# Nanobody substitutions against a helix-turn-helix domain protein

The target is a helix-turn-helix domain protein from Planctomycetia, possibly one domain of a longer chain. Its site combines an acidic loop with helical surfaces bearing hydrophobic and charged side chains.

Target sequence: MFEKHGFGGQLRKARLNQGYSLRTFAKMIDVSSTYLSQVEQQKFPPVTASRAARIAEILGDDPDFWIGLADRIPEDLEPIIRRHPTTMPALIRVAGQLSDDELVDAISDVQARCNGSHALVGGEPK

Starting nanobody (VHH): DVQLVESGGGLVQPGGSLRLSCAASESGYLRGITAWYRQGPGEQRELVAVIFPDGRTSYADSVKGRFTISRDNAKNMVYLLMSNLRPEDTAVYYCNRLAGSPWGQGTQVTVSS

Here is the predicted structure of the unmutated complex.
């Protein structure tokens, strides 16, 4: 019985829903059919972040969802944090206390601030 | 870059309804946290409605009970059903994933008697 909530179970369900055979899908993500079978049966750990992103691409799905389900962090976040090595971790720690709804509002506020800074701060035009 | 196309806007009387549609050039772009925004004349773009990957939705207070965001994954489309429209709903409406960067041209909604 496949576990519906784990990476492997959800991968198998999504693959089958789109009509991909195990062999075809394994080739598309550059792994063996045996390896993919073991991942889907949850006998092997979830794939890497880059492979999870590739899986999402093939499925026409959100890469952040599949990367998160694989218990990884999207690879594009590391350089962002490195550019702001004290303030970005502090921001993440504070924001991590918020609910999803509160995070959505916070993101909207940040976006508005970015637009205002570009357009208004310092008197510089866009 | 992804291309976003909003459609379904128009001129409508107060109390009327419209259904907006959103398409993206990249498959899967709208399967993440996706939102409708609006921008009135001289105003900042504001968040109107959000749909999460699990189907949960959230709305700005000003539109709760009147607007419904939905997603059709088979068609890769996101919709905004707007009911009981008011003059203050007049704006250009845009869709994007949350924190998305390139914007479409939007679709104009004008509510006027």
């Amino acid at each position: 019985m496949f576990e519906k909530h784990g990476f492997g179970g959800q991968l198998r369900k999504a693959r089958l829903n789109q009509g991909y055979s195990l062999r075809t899908f394994a080739k598309m993500i550059d792994v063996s059919s045996t390896y993919l079978s073991q991942v889907e049966q949850q006998k092997f750990p979830p794939v890497t972040a880059s492979r999870a992103a590739r899986i999402a691409e093939i499925l026409g799905d959100d890469p952040d969802f599949w990367i998160g389900l694989a218990d990884r962090i999207p690879e594009d976040l590391e350089p962002i944090i490195r550019r702001h090595p004290t303030t970005m971790p502090a921001l993440i720690r504070v924001a991590g206390q918020l609910s999803d709804d509160e995070l959505v509002d916070a993101i909207s506020d940040v976006q508005a601030r970015c637009n205002g800074s570009h357009a208004l701060v310092g008197g510089e035009p866009k | 870059d992804v291309q976003l196309v909003e459609s379904g806007g128009g001129l409508v009387q107060p109390g009327g309804s419209l259904r907006l549609s959103c398409a993206a050039s990249e498959s899967g772009y709208l399967r993440g946290i996706t939102a409708w925004y609006r921008q009135g004349p001289g105003e900042q773009r504001e968040l109107v409605a959000v749909i999460f990957p699990d189907g949960r939705t959230s709305y700005a207070d000003s539109v709760k009970g009147r607007f419904t965001i939905s997603r059709d994954n088979a068609k890769n489309m996101v919709y905004l059903l707007m009911s009981n429209l008011r003059p203050e709903d007049t704006a250009v409406y845009y869709c994007n994933r949350l924190a998305g960067s390139p914007w479409g041209q939007g679709t104009q909604v004008t509510v006027s008697s």

Every structure and binding verdict here comes from computation, not measurement. Numbering is sequential along each chain rather than by an antibody scheme.

At the start, binder R31 in CDR1 meets the target loop at G60 and D61. In CDR2, F52 rests against target D100 and V104, and R56 forms a salt bridge with D100. In CDR3, L98 covers target V104 and I107. Each trial alters the working design, the best so far, and a substitution carries forward only where stated.

## CDR1 and the target loop

Trial 1 makes S27R, replacing a serine that grazes target G60. Our model estimates that it boosts binding, and R27 joins the working design. The arginine lies against G60 and hydrogen-bonds to target Q18 and the I58 backbone. Its length probably brings donors to partners that serine cannot reach.

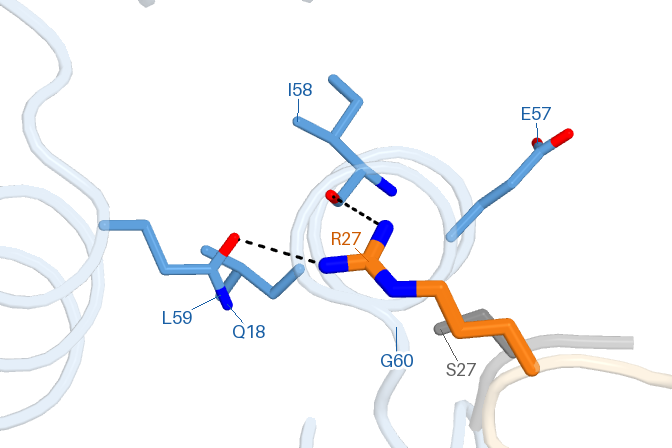
S27R, with the old side chain gray, the new one orange, and target Q18, E57, I58, L59 and G60 blue. Only one of the repeated predictions is pictured each time, with dashes for its possible hydrogen bonds; some don't hold up in repeat predictions, and the text doesn't count them.

Trial 2, Y29R, replaces a tyrosine with no stable target contact. The predicted interaction suffers. R29 meets target D61 and the binder repositions, gaining contact with target F65 and V104 while R27 leaves G60. The rearrangement may cost more than it returns.

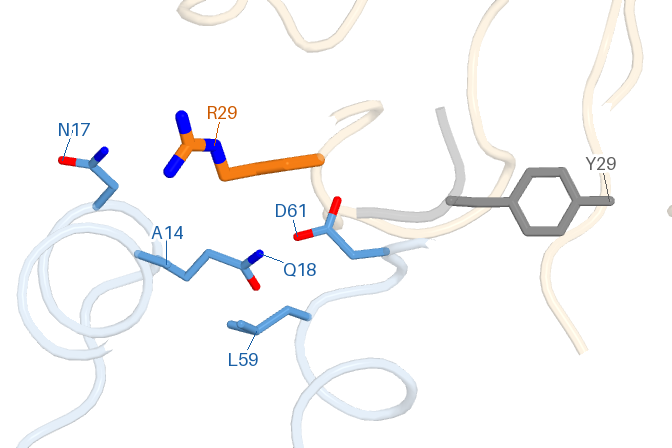
Y29R near target Q18, L59 and D61, with the old binder overlaid on the new pose.

Trial 3 introduces G28F where glycine skims target G60 and D61. The computed verdict for binding is impairment. The ring contacts target E57 and G60, and binder V50 meets V104, but R27 loses G60. Bulk here may compete with the neighboring arginine.

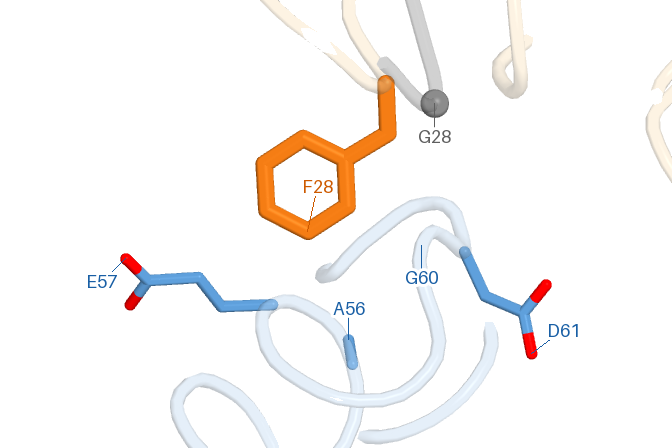
G28F beside target A56, E57, G60 and D61.

## CDR2, CDR1 and the acidic patches

Trial 4, F52R, removes the ring lying against target D100 and V104. The model's call is that binding is about flat, so F52 stays. Arginine forms salt bridges with target D100 and D101, which plausibly offset the lost hydrophobic contact in this background.

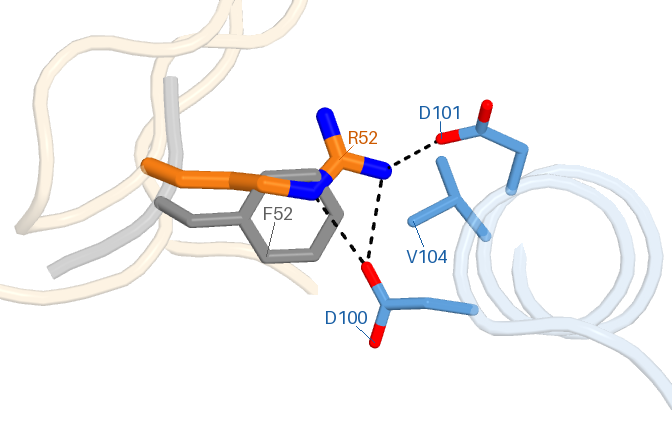
F52R beside target D100, D101 and V104.

Trial 5 makes I33L at a CDR1 position without persistent target contact. Judged against the working design, the predicted effect is essentially neutral. Leucine also stays off the target, which may explain the indifference, although binder V50 gains contact with target V104.

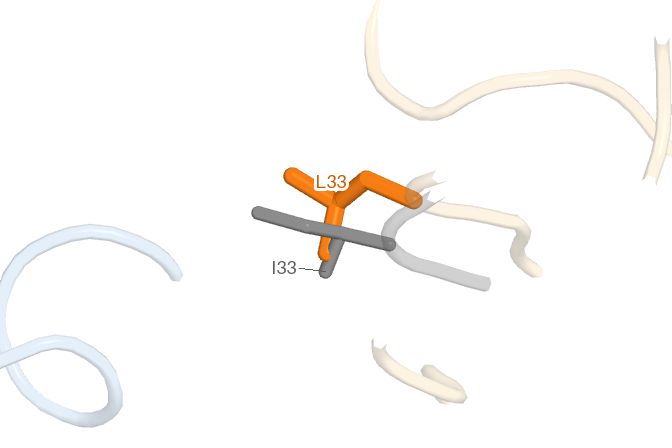
I33L, with no target residue near enough to draw.

Trial 6, G28P, replaces the glycine brushing target G60 and D61. Our model estimates that it greatly diminishes binding. Yet a backbone hydrogen bond to D61 appears, binder Y29 reaches target D62, and binder R31 and P53 reach F65. These gains do not explain the result; the loop may need glycine's flexibility.

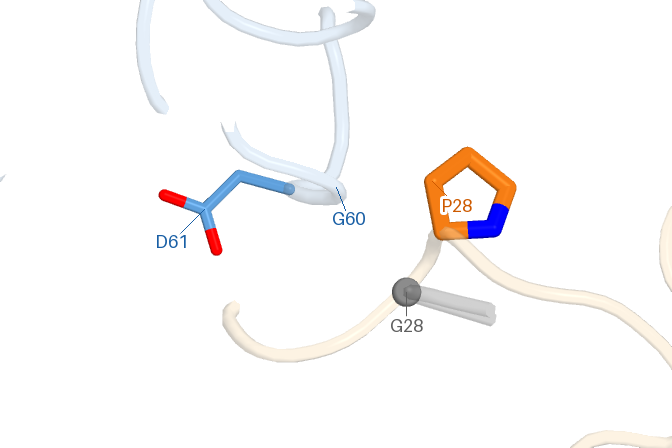
G28P beside target G60 and D61.

Trial 7, R56K, alters the salt-bridge partner of target D100. The modelled interaction is largely unaffected, and R56 stays. Lysine only grazes D100, while binder R27 gains a hydrogen bond to the target L59 backbone. The bridge appears dispensable or easily compensated.

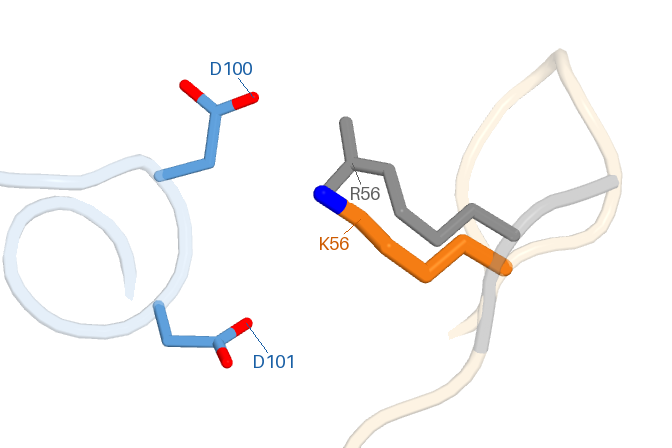
R56K beside target D100 and D101.

Trial 8 introduces R31L where arginine contacts target D61 and D62, forming a salt bridge with D61. The predicted verdict is severe impairment. Leucine retains only packing against D61, suggesting that this acidic loop needs a charged, hydrogen-bonding partner.

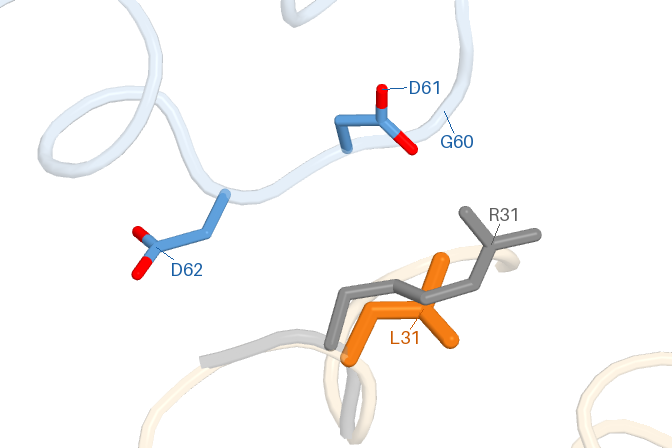
R31L beside target G60, D61 and D62.

Trial 9, G28I, puts a branched side chain where glycine lightly meets target G60 and D61. The computed call is that binding is down. Isoleucine only skims G60, and the binder moves, pairing R97 with target D62 but parting L98 from V104. Again, glycine's small size or backbone freedom seems to matter.

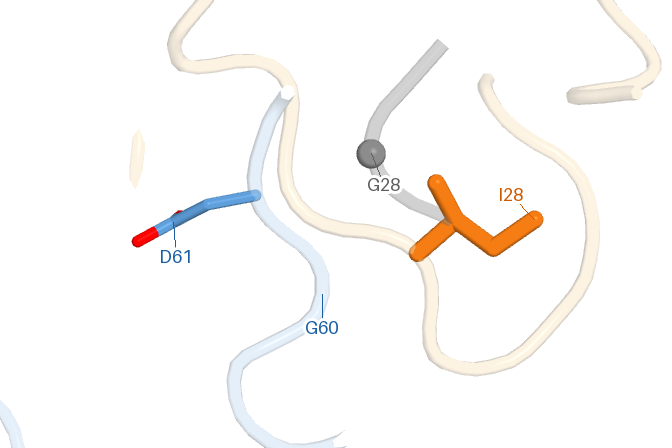
G28I beside target G60 and D61.

Trial 10, G32P, changes a glycine in faint contact with target D62. The predicted effect on binding is a large reduction. Proline presses against D62, but the binder resettles, losing the packing of R27 against target G60 and R31 against D61. A rigid backbone probably misplaces both arginines.

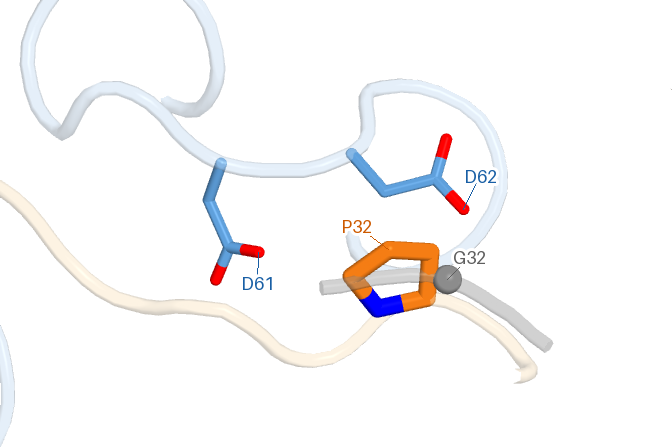
G32P beside target D61 and D62.

## The helical surfaces around V104 and Q18

Trial 11, V50L, enlarges a CDR2 valine that just reaches target V104. The modelled interaction suffers badly. Leucine makes fuller contact with V104, so contacts alone do not explain the loss. Valine's compact shape may fit better among the neighboring side chains.

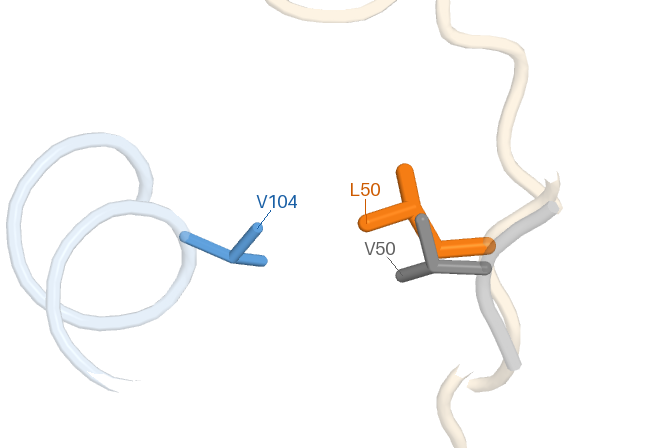
V50L beside target V104.

Trial 12 introduces R27Y, replacing the arginine that touches target G60 and hydrogen-bonds to Q18 and the I58 backbone. The computed verdict is impairment. Tyrosine keeps G60, and binder V50 gains V104, but the hydrogen bonds disappear. This supports polar reach as the source of arginine's advantage.

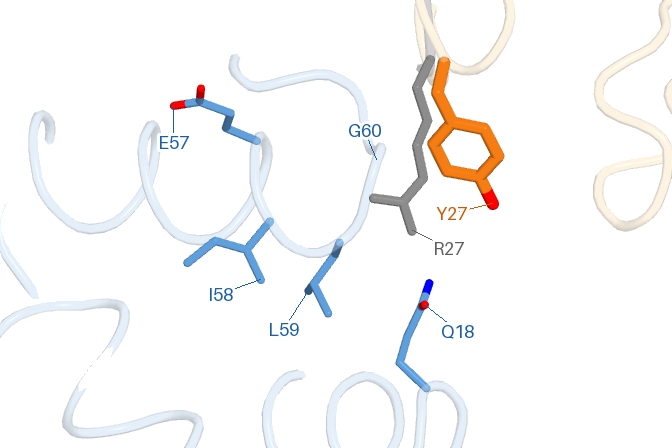
R27Y beside target Q18, I58 and G60.

Trial 13, A99K, replaces a CDR3 alanine that brushes target I107 and Q111. The model's call is that binding is sharply down. The variant cannot be placed reliably on the target, so its contacts are unknown. A long, charged side chain may not fit here.

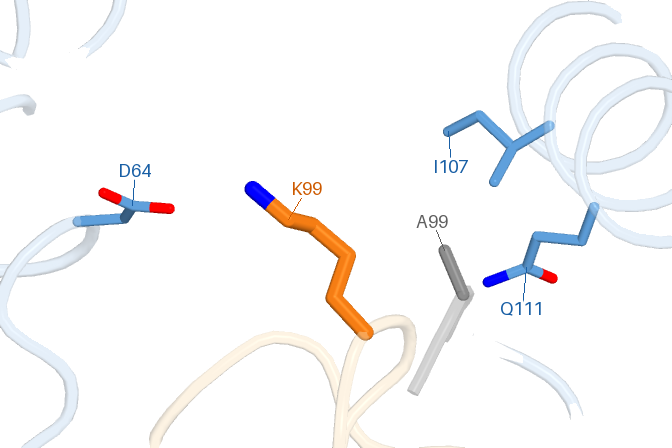
A99K with target D64, I107 and Q111.

Trial 14, L98M, changes the leucine covering target V104 and I107. Against the working design, the predicted effect is an improvement, and M98 is kept. Methionine covers the same residues, while binder V50 meets V104 and R27 hydrogen-bonds to the target L59 backbone. An unbranched, flexible chain may let the interface settle more snugly.

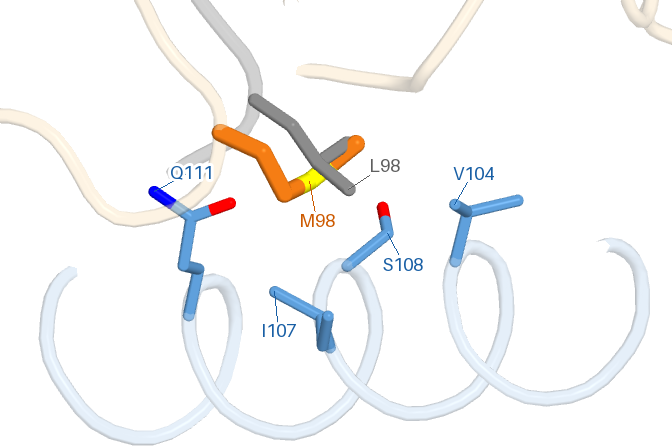
L98M beside target V104, I107, S108 and Q111.

## CDR2 and CDR1 across the site

Trial 15 repeats F52R, now alongside M98, removing the ring from target D100 and V104. Our model estimates that it diminishes binding. Salt bridges to target D100 and D101 form as before, so they do not explain the different outcome. The ring may be worth more once M98 shares V104.

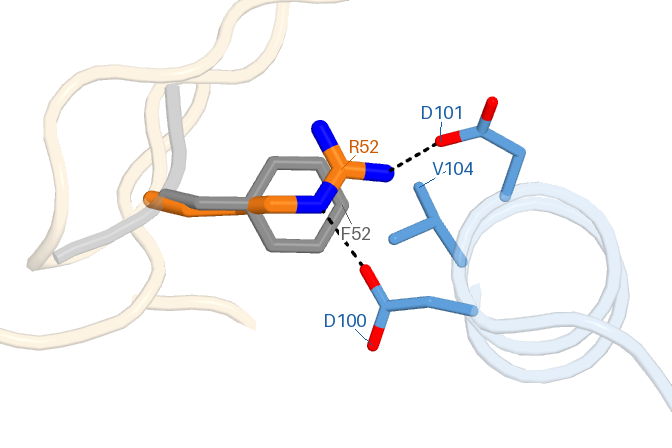
F52R beside target D100, D101 and V104.

Trial 16, F52M, puts a flexible chain in place of that ring against target D100 and V104. The predicted interaction suffers. Methionine only skims both residues, and the binder changes position. Hydrophobicity alone seems insufficient without the ring's broad face.

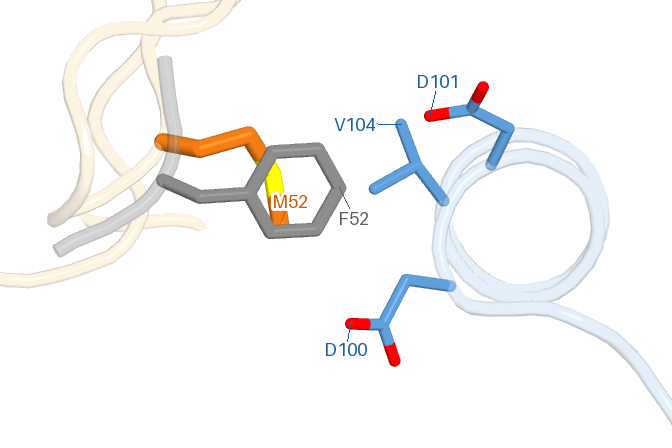
F52M beside target D100, D101 and V104.

Trial 17 introduces R31F where arginine now hydrogen-bonds to the target G60 backbone and lies against D61. The computed verdict is severe impairment. Phenylalanine touches both but loses the hydrogen bond, and binder R27 slips off G60. Like leucine, it probably leaves the acidic loop without a polar partner.

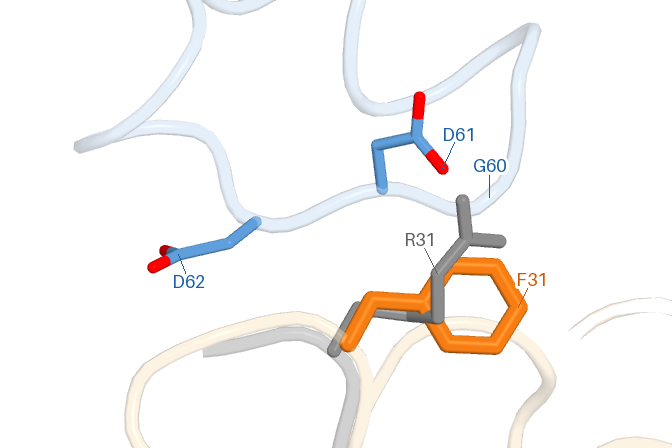
R31F beside target G60, D61 and D62.

Trial 18, D54L, replaces a CDR2 aspartate with no lasting target contact. The model's call is that binding is up, and L54 is kept. Leucine rests against target F65, while binder R56 gives up its bridge to D100. Covering the ring probably helps, as may removing a negative charge near an acidic site.

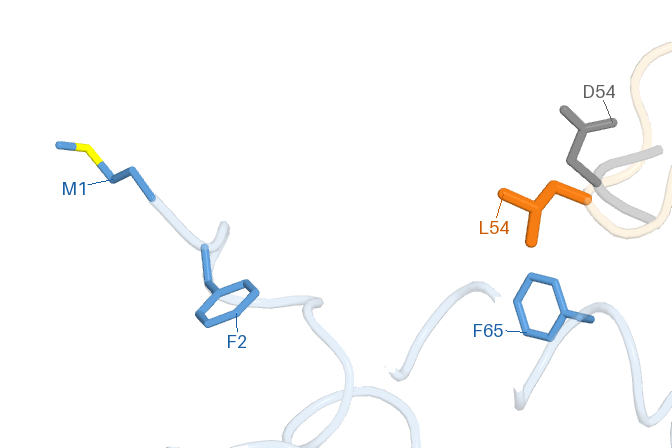
D54L beside target M1, F2 and F65.

## The whole interface

The best design is S27R/D54L/L98M, predicted to bind far better than the start, with a confidently modelled interface.

Final sequence: DVQLVESGGGLVQPGGSLRLSCAASERGYLRGITAWYRQGPGEQRELVAVIFPLGRTSYADSVKGRFTISRDNAKNMVYLLMSNLRPEDTAVYYCNRMAGSPWGQGTQVTVSS

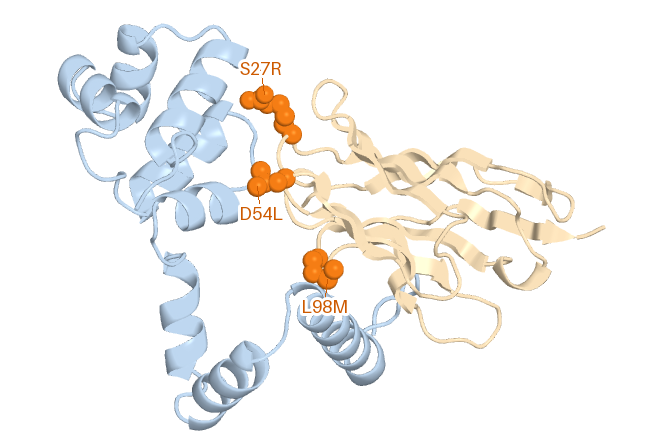
The final complex, with the target pale blue, the binder pale orange, and the S27R/D54L/L98M side chains as orange spheres.

At the target's G60–D62 loop, the predictions favor arginine at binder positions 27 and 31. Polar reach is the likely reason, although the final model shows only their packing against G60 and D61.

On the helices, they favor hydrophobic side chains of particular shapes: flexible M98 over target V104 and I107, compact V50 and aromatic F52 against V104, and L54 beside P53 at target F65. Framework L47 also meets target V104 and S108 but is untested. Binder R56 ends up paired with target D101, and its earlier bridge to D100 appears optional.

The predictions argue against replacing binder G28, putting proline at 32, making 31 hydrophobic, enlarging V50 to leucine, or giving up the ring at 52. They also discourage adding positive charge at 29 or 99, even though the site is acidic.